Researcher: How does a small helical binder cover exposed aromatic rings while also satisfying the charged groups around them? That is the problem at this site on FsC-acetyl coenzyme A-N(2)-transacetylase from Aspergillus fumigatus.

The target sequence is: MTIKAQPTLHTARLELVPLGHEHREFTMKLDMDPEVMKMVAFGRPFTEDEAIQVHTWLMNCATSVPGFGTWVGFAEGEFVGWWVLAPVPTTENPKSFRTDRTEYGFRVSPKFWGQGYAKEGAREMVRYAFEELGLAEVIGETMTINMASRAVMAGCGLTHVETFFNKYDTPPPGIEEGEVRYSITREEWLRMQKPSMTRSRWFPAFASWLPRLLLSRLWSYIFQGRRLAAGAASP

The starting minibinder, of 69 residues, is: FGRMGRLLQKMQSKANKVEALVDDPEATDEELEEAVAVFLDAYDALSDMEQELVLYYLPKVKRSVARRF

Co-folded model of the target and the binder:
Amino acid sequence: MTIKAQPTLHTARLELVPLGHEHREFTMKLDMDPEVMKMVAFGRPFTEDEAIQVHTWLMNCATSVPGFGTWVGFAEGEFVGWWVLAPVPTTENPKSFRTDRTEYGFRVSPKFWGQGYAKEGAREMVRYAFEELGLAEVIGETMTINMASRAVMAGCGLTHVETFFNKYDTPPPGIEEGEVRYSITREEWLRMQKPSMTRSRWFPAFASWLPRLLLSRLWSYIFQGRRLAAGAASP
Amino acid sequence: FGRMGRLLQKMQSKANKVEALVDDPEATDEELEEAVAVFLDAYDALSDMEQELVLYYLPKVKRSVARRF
């Protein structure tokens, strides 16, 4: 079959494997955790029945558009969370999906919050979407007040493009501030990927004597030293 | 990933409306039929994948309507 399957992906700390039936216990535990779900969907834990249906939906993302799907992340063999590239319905037909864009999402276990895992996995999802799937756009959405999720999206290069308001029978606390949509295009992402030797103006006179390997290590420390407190539930 | 959450909210709301009308002794059969039609129309408009996400609500609506009988 020529349809692209989900690959296993790797980051500095995460092994991201395609979601399978054997991972259901992990996804349900997150979706039934009140701290995880505080700013998601109903603002409460899912019931067991709801969590089962959501797990099925997460599995089905893998068959929606070639290469889309959900990944489970492990750090040194321990479950950390999940990340999804989900289909977006077309405007013309809500039963069909766009093949040029995805909505991403993620959820991280509370044990791993505040350690940059959400952003680490989300950045790899964005890289994969643009470099391997050739998508035109990645979108994320969350509640306006979900500052952790917004910080992860901004850390991936997505920018705020819309604030919108809906009424809900089961309003999550804080929904009165609305919801936000963030976006990045492939062109914007590609422009961000080219570290420039002219950025070494950031290292004026003292950088001119540093060995090249040391400059590379300093560059790494700059980005690592600006970690966000990530780990809150998905957009 | 607000789209999934909004879908759950919308379908729960429609299912809850059906349930409320079933339990309201003053609700007419026409009101109940309209609420059921609104739920079913929304459900039928969803992709197969989205129907799977909200499938839990379909038997709930069915059981609610059966209670009115």
């Amino acid at each position: 079959m020529t349809i692209k399957a989900q690959p296993t992906l790797h980051t500095a700390r995460l092994e991201l494997v395609p979601l399978g039936h054997e991972h259901r216990e992990f996804t349900m535990k997150l979706d039934m955790d009140p701290e995880v779900m505080k700013m998601v969907a109903f603002g409460r834990p899912f019931t067991e029945d709801e969590a089962i249906q959501v797990h099925t939906w997460l599995m089905n993302c893998a068959t929606s558009v070639p290469g889309f799907g959900t990944w489970v992340g492990f750090a040194e063999g321990e479950f950390v969370g999940w990340w999804v590239l989900a289909p977006v319905p077309t405007t013309e037909n809500p039963k069909s999906f766009r093949t040029d864009r995805t909505e991403y999402g993620f959820r991280v276990s509370p044990k791993f919050w505040g350690q940059g895992y959400a952003k680490e996995g989300a950045r790899e999802m964005v890289r994969y979407a643009f470099e391997e799937l050739g998508l035109a756009e990645v979108i994320g959405e969350t509640m306006t007040i979900n500052m952790a999720s917004r910080a992860v999206m901004a850390g991936c290069g997505l920018t705020h493009v819309e604030t919108f308001f809906n009424k809900y029978d089961t309003p999550p606390p804080g929904i009165e501030e609305g919801e936000v949509r963030y976006s990045i295009t492939r062109e914007e992402w590609l422009r961000m990927q080219k570290p420039s030797m002219t950025r070494s103006r950031w290292f004026p006179a003292f950088a001119s004597w540093l060995p090249r390997l040391l400059l590379s290590r300093l560059w790494s420390y700059i980005f690592q030293g600006r970690r966000l407190a990530a780990g809150a539930a998905s957009p | 990933f607000g789209r999934m959450g909004r879908l759950l909210q919308k379908m729960q709301s429609k299912a809850n409306k059906v349930e409320a009308l079933v339990d309201d002794p003053e609700a007419t059969d026409e009101e109940l039929e309209e609420a059921v039609a609104v739920f079913l129309d929304a459900y039928d408009a969803l992709s197969d994948m989205e129907q799977e996400l909200v499938l839990y609500y379909l038997p709930k609506v069915k059981r609610s309507v059966a209670r009115r009988f």

Modeller: The structures and outcomes here are a model's predictions, plausible but not verified by measurement. The binder's first helix runs past target F42 and Y168, while its third lies against target V54 and W57.

Researcher: The starting design is our incumbent, the best so far, against which a mutant is judged. What happens with F1Q and Q9W together?

Modeller: F1, at the binder's tip, rests against target W57, W82, V84 and G105. Q9, in its first helix, touches target F42 and Y168 and hydrogen-bonds to the backbone of A41 and T170. Predicted binding is greatly reduced, so the incumbent stays. Q1 reaches target V40 and R107, while W9 spreads over the target loop from Y168 to P172 but loses the A41 bond. A polar tip or a bulky indole could be responsible; this mutant cannot separate them.

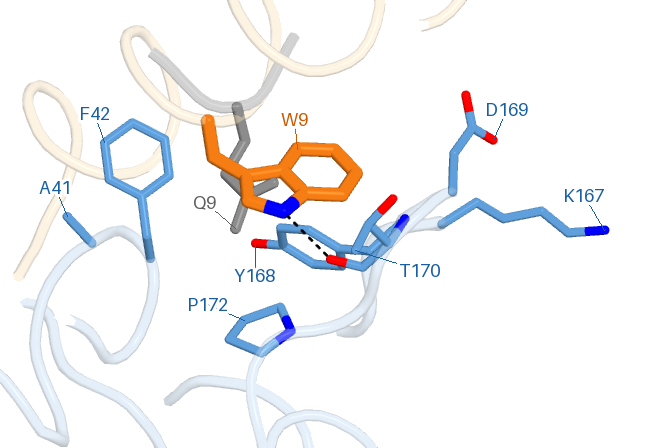
Q9W near target A41, F42, Y168 and T170, with the old side chain gray, the new one orange and target residues blue. The close-ups each come from a single predicted structure, whose polar contacts are dashed; the discussion ignores those that don't recur across predictions.

Researcher: And Q9L alone, replacing that same hydrogen-bonding amide?

Modeller: Predicted binding is essentially unchanged, and Q9 stays. Leucine lies against target A41, F42, Y168 and P172. Its nonpolar packing may make up for the hydrogen bonds it cannot form.

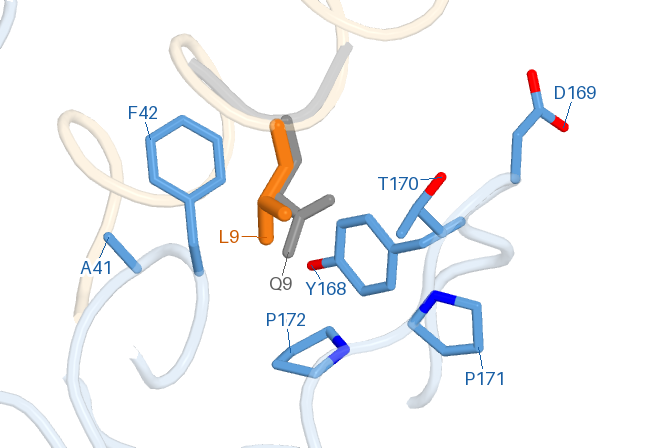
Q9L among target A41, F42, Y168 and P172.

Researcher: What about F1M?

Modeller: This removes the ring lying against target W57 and W82. By the model, the mutant is more likely to bind, and it becomes the incumbent. M1 occupies a different spot, against target A41, Y168, P172 and E179. A flexible, hydrophobic side chain probably lets the binder's tip settle more comfortably than a rigid ring does.

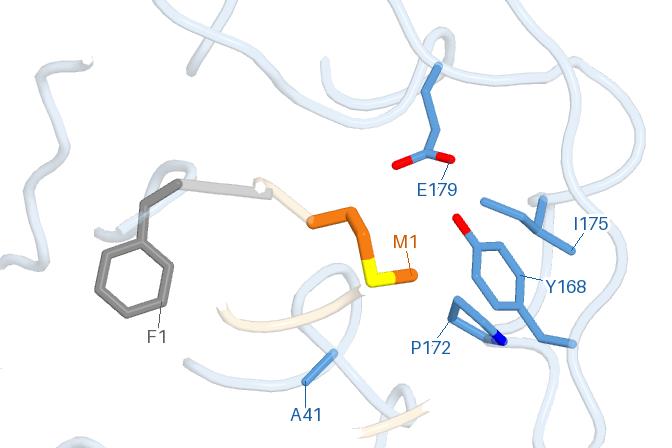
F1M near target A41, Y168, P172 and E179, with the old binder laid onto the new pose.

Researcher: How do L8V, D44E and E50D fare together?

Modeller: Binder L8 touches target F42 and F46. D44, in the second helix, bonds through its backbone to target K95, and E50, in the third, only grazes target P89 and P94. Predicted binding is improved, and all three substitutions carry forward. V8 keeps the F42 contact, E44 keeps the K95 bond, and D50 gains a hydrogen bond to target W57. The shorter acid may be well placed for the indole NH, though no single substitution can take the credit.

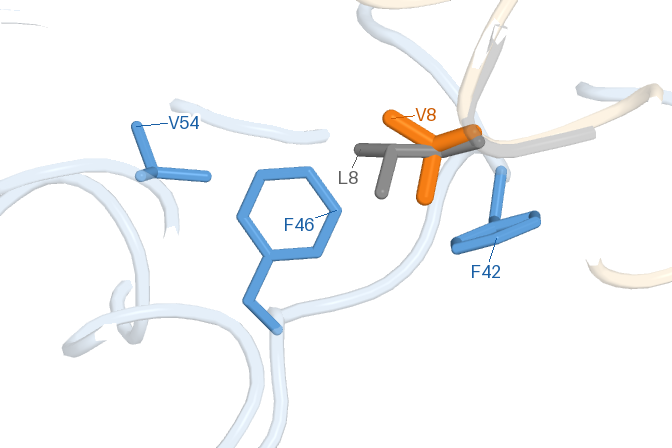
L8V beside target F42, F46 and V54.

Researcher: What does L53E do?

Modeller: L53, in the binder's third helix, sits against target V54 and W57. The mutant is far less likely to bind, by the model, and is set aside. It has no reliable predicted placement, so there are no new contacts to interpret. Presumably a carboxylate pays heavily for shedding water against this hydrophobic patch.

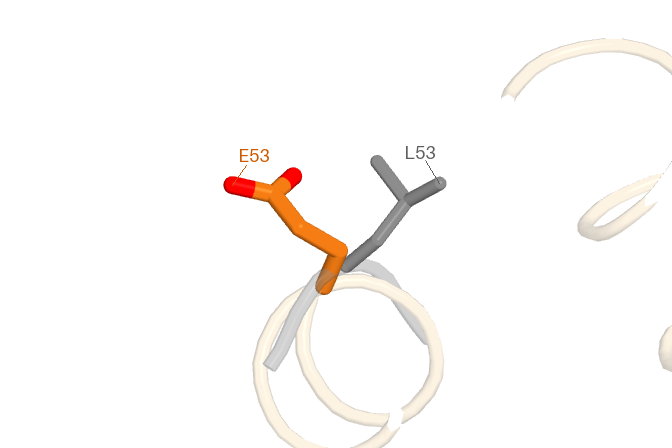
L53E, with the old binder laid onto the new pose and no target residue near enough to draw.

Researcher: And S13H, in the first helix?

Modeller: S13 touches target D169 and hydrogen-bonds to it. The substitution reduces predicted binding, so serine stays. Histidine keeps both interactions, and binder N16 adds a bond to D169, but binder R6 loses its salt bridge to target E179, and packing on target K95 and D49 also goes. The larger ring may nudge the whole binder out of position.

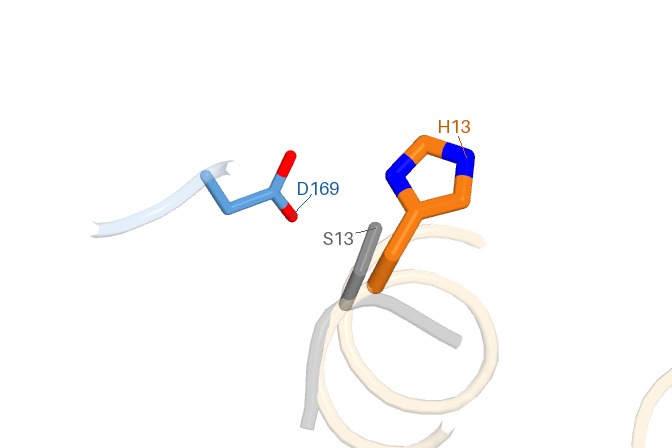
S13H beside target D169.

Researcher: What if V8L puts the original leucine back?

Modeller: V8 touches target F42. Predicted binding is about the same, and the incumbent keeps valine. Leucine reaches target F46 again, while contacts with target D169, D49 and Q53 thin out. Either side chain seems adequate, which suggests that the earlier gain owes more to D44E or E50D.

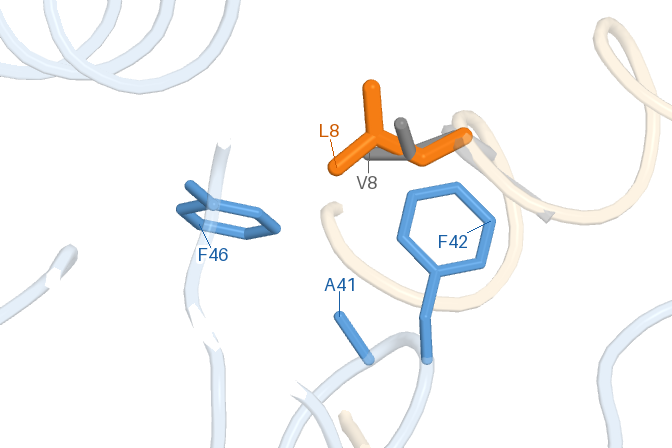
V8L near target A41, F42 and F46.

Researcher: What comes of shortening an acid with E52D?

Modeller: E52, in the binder's third helix, leans on target T56. The model finds no real difference in binding, so E52 remains. Aspartate hydrogen-bonds to target N60 instead, apparently trading one modest contact for another.

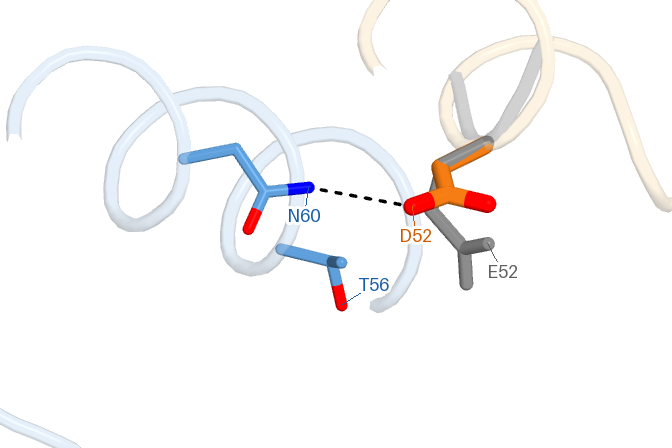
E52D beside target T56 and N60.

Researcher: How about V8A, E44D and Y56P in one mutant?

Modeller: V8 touches target F42, and E44's backbone bonds to target K95. Y56, in the third helix, rests on target D49 and makes a backbone hydrogen bond to Q53. Predicted binding is unchanged, and none is adopted. A8 still reaches F42, D44 holds the K95 bond, and P56 lies against Q53. Smaller side chains seem sufficient here, although opposing effects could be cancelling.

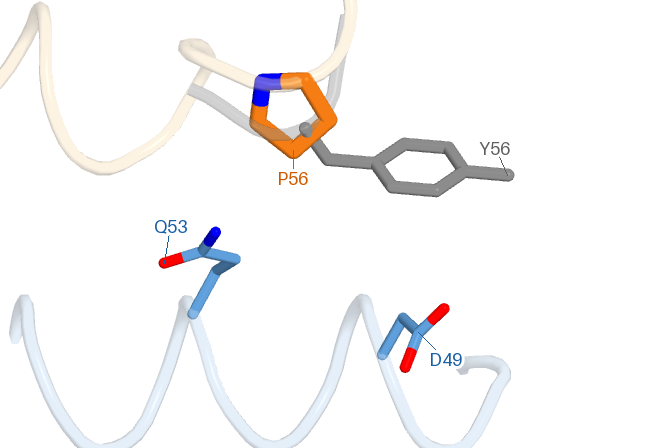
Y56P near target D49 and Q53.

Researcher: And adding aromatic rings with G2Y and E44W?

Modeller: G2, in the binder's opening loop, only brushes target E103 and E141, while E44 has its backbone bond to target K95. This mutant is less likely to bind, by the model, and the incumbent stands. Y2 contacts target E141, T142 and M143 and hydrogen-bonds to E179, and W44 keeps the K95 bond. However, binder R6 leaves target F164, and binder Q12 loses its bond to target T170. Tyrosine may crowd its neighbours, or tryptophan may be poorly accommodated; added contacts alone guarantee nothing.

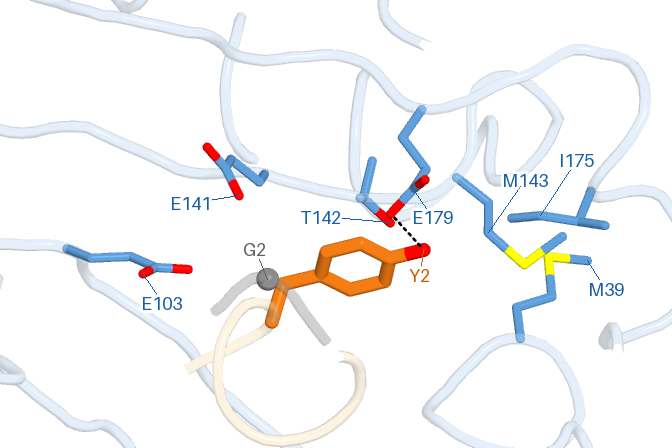
G2Y among target E103, E141, T142, M143 and E179.

Researcher: What is the effect of R3I with Q12E?

Modeller: Both sit in the first helix. R3 lies on target P89 and bonds to the backbone of P87; Q12 touches target F42 and bonds to T170. Predicted binding is sharply reduced, and neither is kept. I3 shifts to target V88 and E103. E12 forms a salt bridge with target R44 but also approaches target E50, a like charge. Binder Q9 and S13 lose their bonds to target A41 and D169. Repulsion, lost P89 packing or both may unsettle the helix.

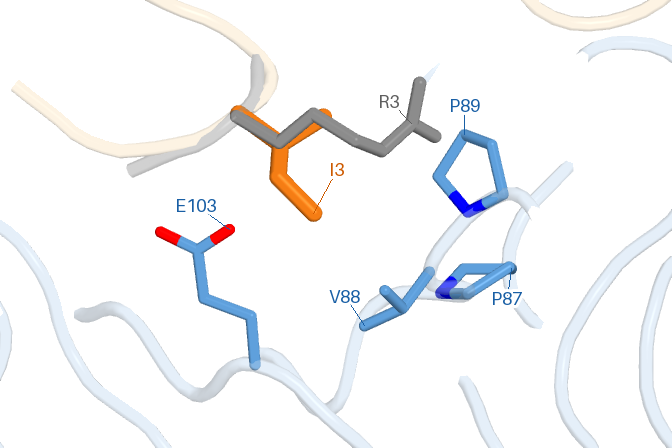
R3I near target P87, V88, P89 and E103, with the old binder laid onto the new pose.

Researcher: Suppose that helix is trimmed with V8A, Q12A and S13G?

Modeller: V8 and Q12 both touch target F42, Q12 bonds to target T170, and S13 bonds to target D169. Predicted binding is reduced, leaving the incumbent in place. Both alanines still meet F42, but the two hydrogen bonds vanish, and G13 hardly reaches D169. Glycine is a reasonable suspect, since it also tends to loosen helices, but its effect is not isolated.

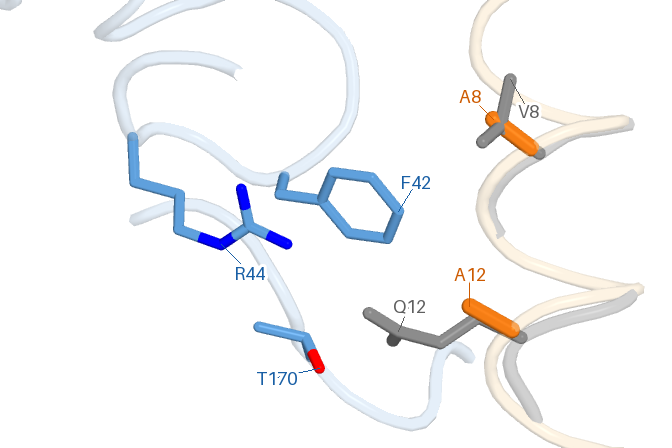
Q12A and V8A near target F42, R44 and T170.

Researcher: What about E44D and A45S, in the second helix?

Modeller: E44 bonds to target K95 through its backbone, and A45 just skims target P94 and K95. The mutant is about as likely to bind, by the model, and is not carried forward. D44 and S45 make the same contacts as before, probably because neither position relies much on its side chain to meet the target.

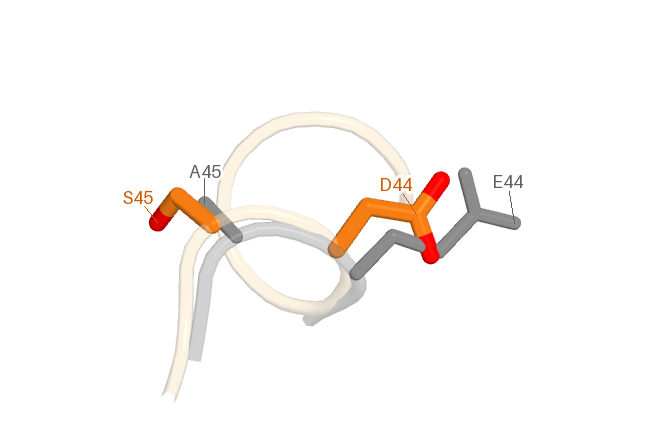
E44D and A45S, with no target residue near enough to draw.

Researcher: And R3Y, Q12S and F69L?

Modeller: R3 engages target P87 and P89, Q12 engages target F42 and T170, and F69, at the binder's tail, has no lasting contact. Predicted binding holds level, so the incumbent stays. Y3 retains P89, S12 retains F42, and L69 remains unengaged. This suggests that arginine's charge and the two side-chain hydrogen bonds are dispensable when the packing survives.

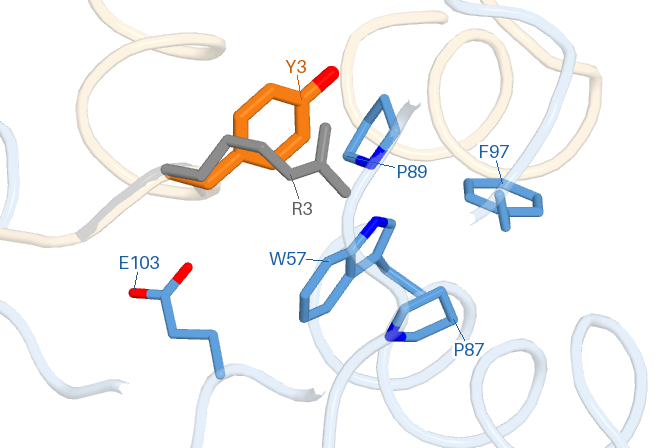
R3Y among target W57, P87, P89, F97 and E103.

Researcher: How does Q12A fare alongside Y56P?

Modeller: Q12 contacts target F42 and T170, while Y56 contacts target D49 and Q53. Together the substitutions improve predicted binding, making this the incumbent. A12 stays on F42, and P56 lies against target E50 and Q53. The neighbouring binder Y57 now touches target F42 and E50 and hydrogen-bonds to the latter. Proline may reshape the helix and bring Y57 in. Each substitution also appears in an earlier mutant that brings no gain, so the combination seems to matter.

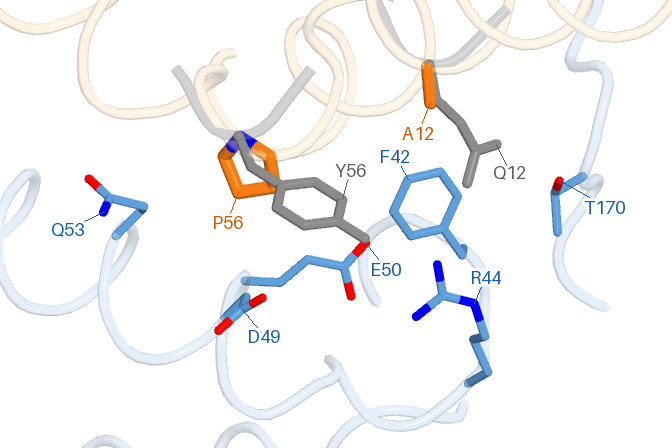
Y56P and Q12A near target F42, D49, E50, Q53 and T170.

Researcher: What does E52D do in this background?

Modeller: Here binder E52 makes only glancing contact with target Q53, T56 and N60. Predicted binding is unchanged, and glutamate stays. D52 touches T56 and bonds to N60, while binder M1 moves toward target G105 and F106. The contacts do not explain why the extra bond brings no benefit.

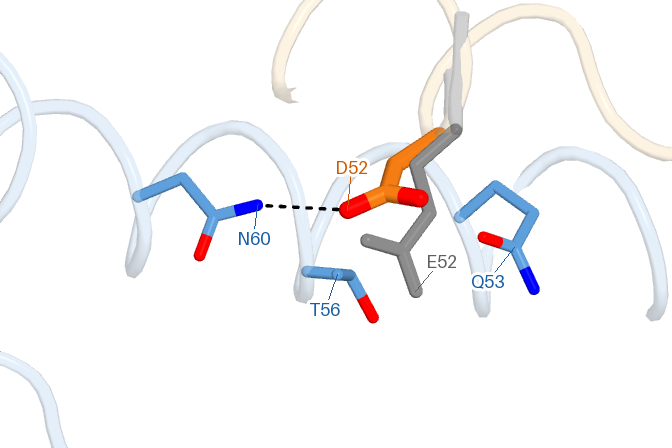
E52D near target Q53, T56 and N60.

Researcher: Which design ranks highest overall?

Modeller: The incumbent carrying F1M, L8V, Q12A, D44E, E50D and Y56P. Its predicted binding is greatly improved over the start, and its interface is modelled with confidence.

Its sequence is: MGRMGRLVQKMASKANKVEALVDDPEATDEELEEAVAVFLDAYEALSDMDQELVLPYLPKVKRSVARRF

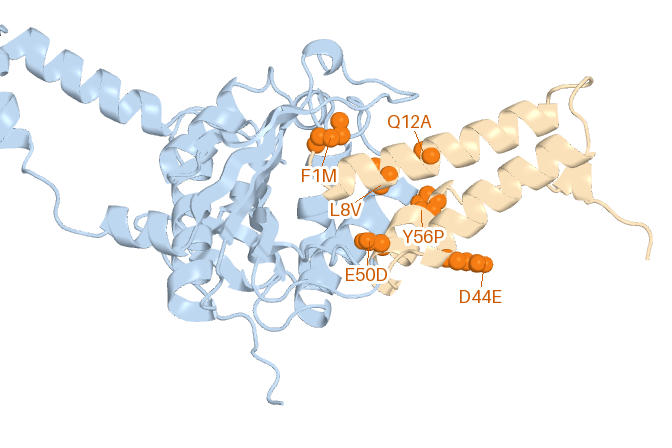
The final complex, with the target pale blue, the binder pale orange and side chains that differ from the start as orange spheres.

Researcher: So what does this target want from a binder?

Modeller: The predictions favor hydrophobic cover on two patches. Binder M4, M49 and L53 cover the area around target W57, while binder V8, Q9, A12 and Y57 surround target F42. Around these, binder R6 pairs with target E141 and E179, binder S13 bonds to target D169, and binder D50 bonds to target W57. The roles of M4, R6, M49 and Y57 rest on contacts alone, since none is varied.

In the binder, the model prefers methionine to phenylalanine at position 1, serine at 13, and alanine at 12 paired with proline at 56. It accepts valine or leucine at 8, glutamine or leucine at 9, and either acid at 44 and 52. It argues most directly against an acid at 53, and also against histidine at 13. On the less certain evidence of combined substitutions, it disfavors a polar residue at 1, large rings at 2 or 9, isoleucine at 3, an acid at 12 and glycine at 13.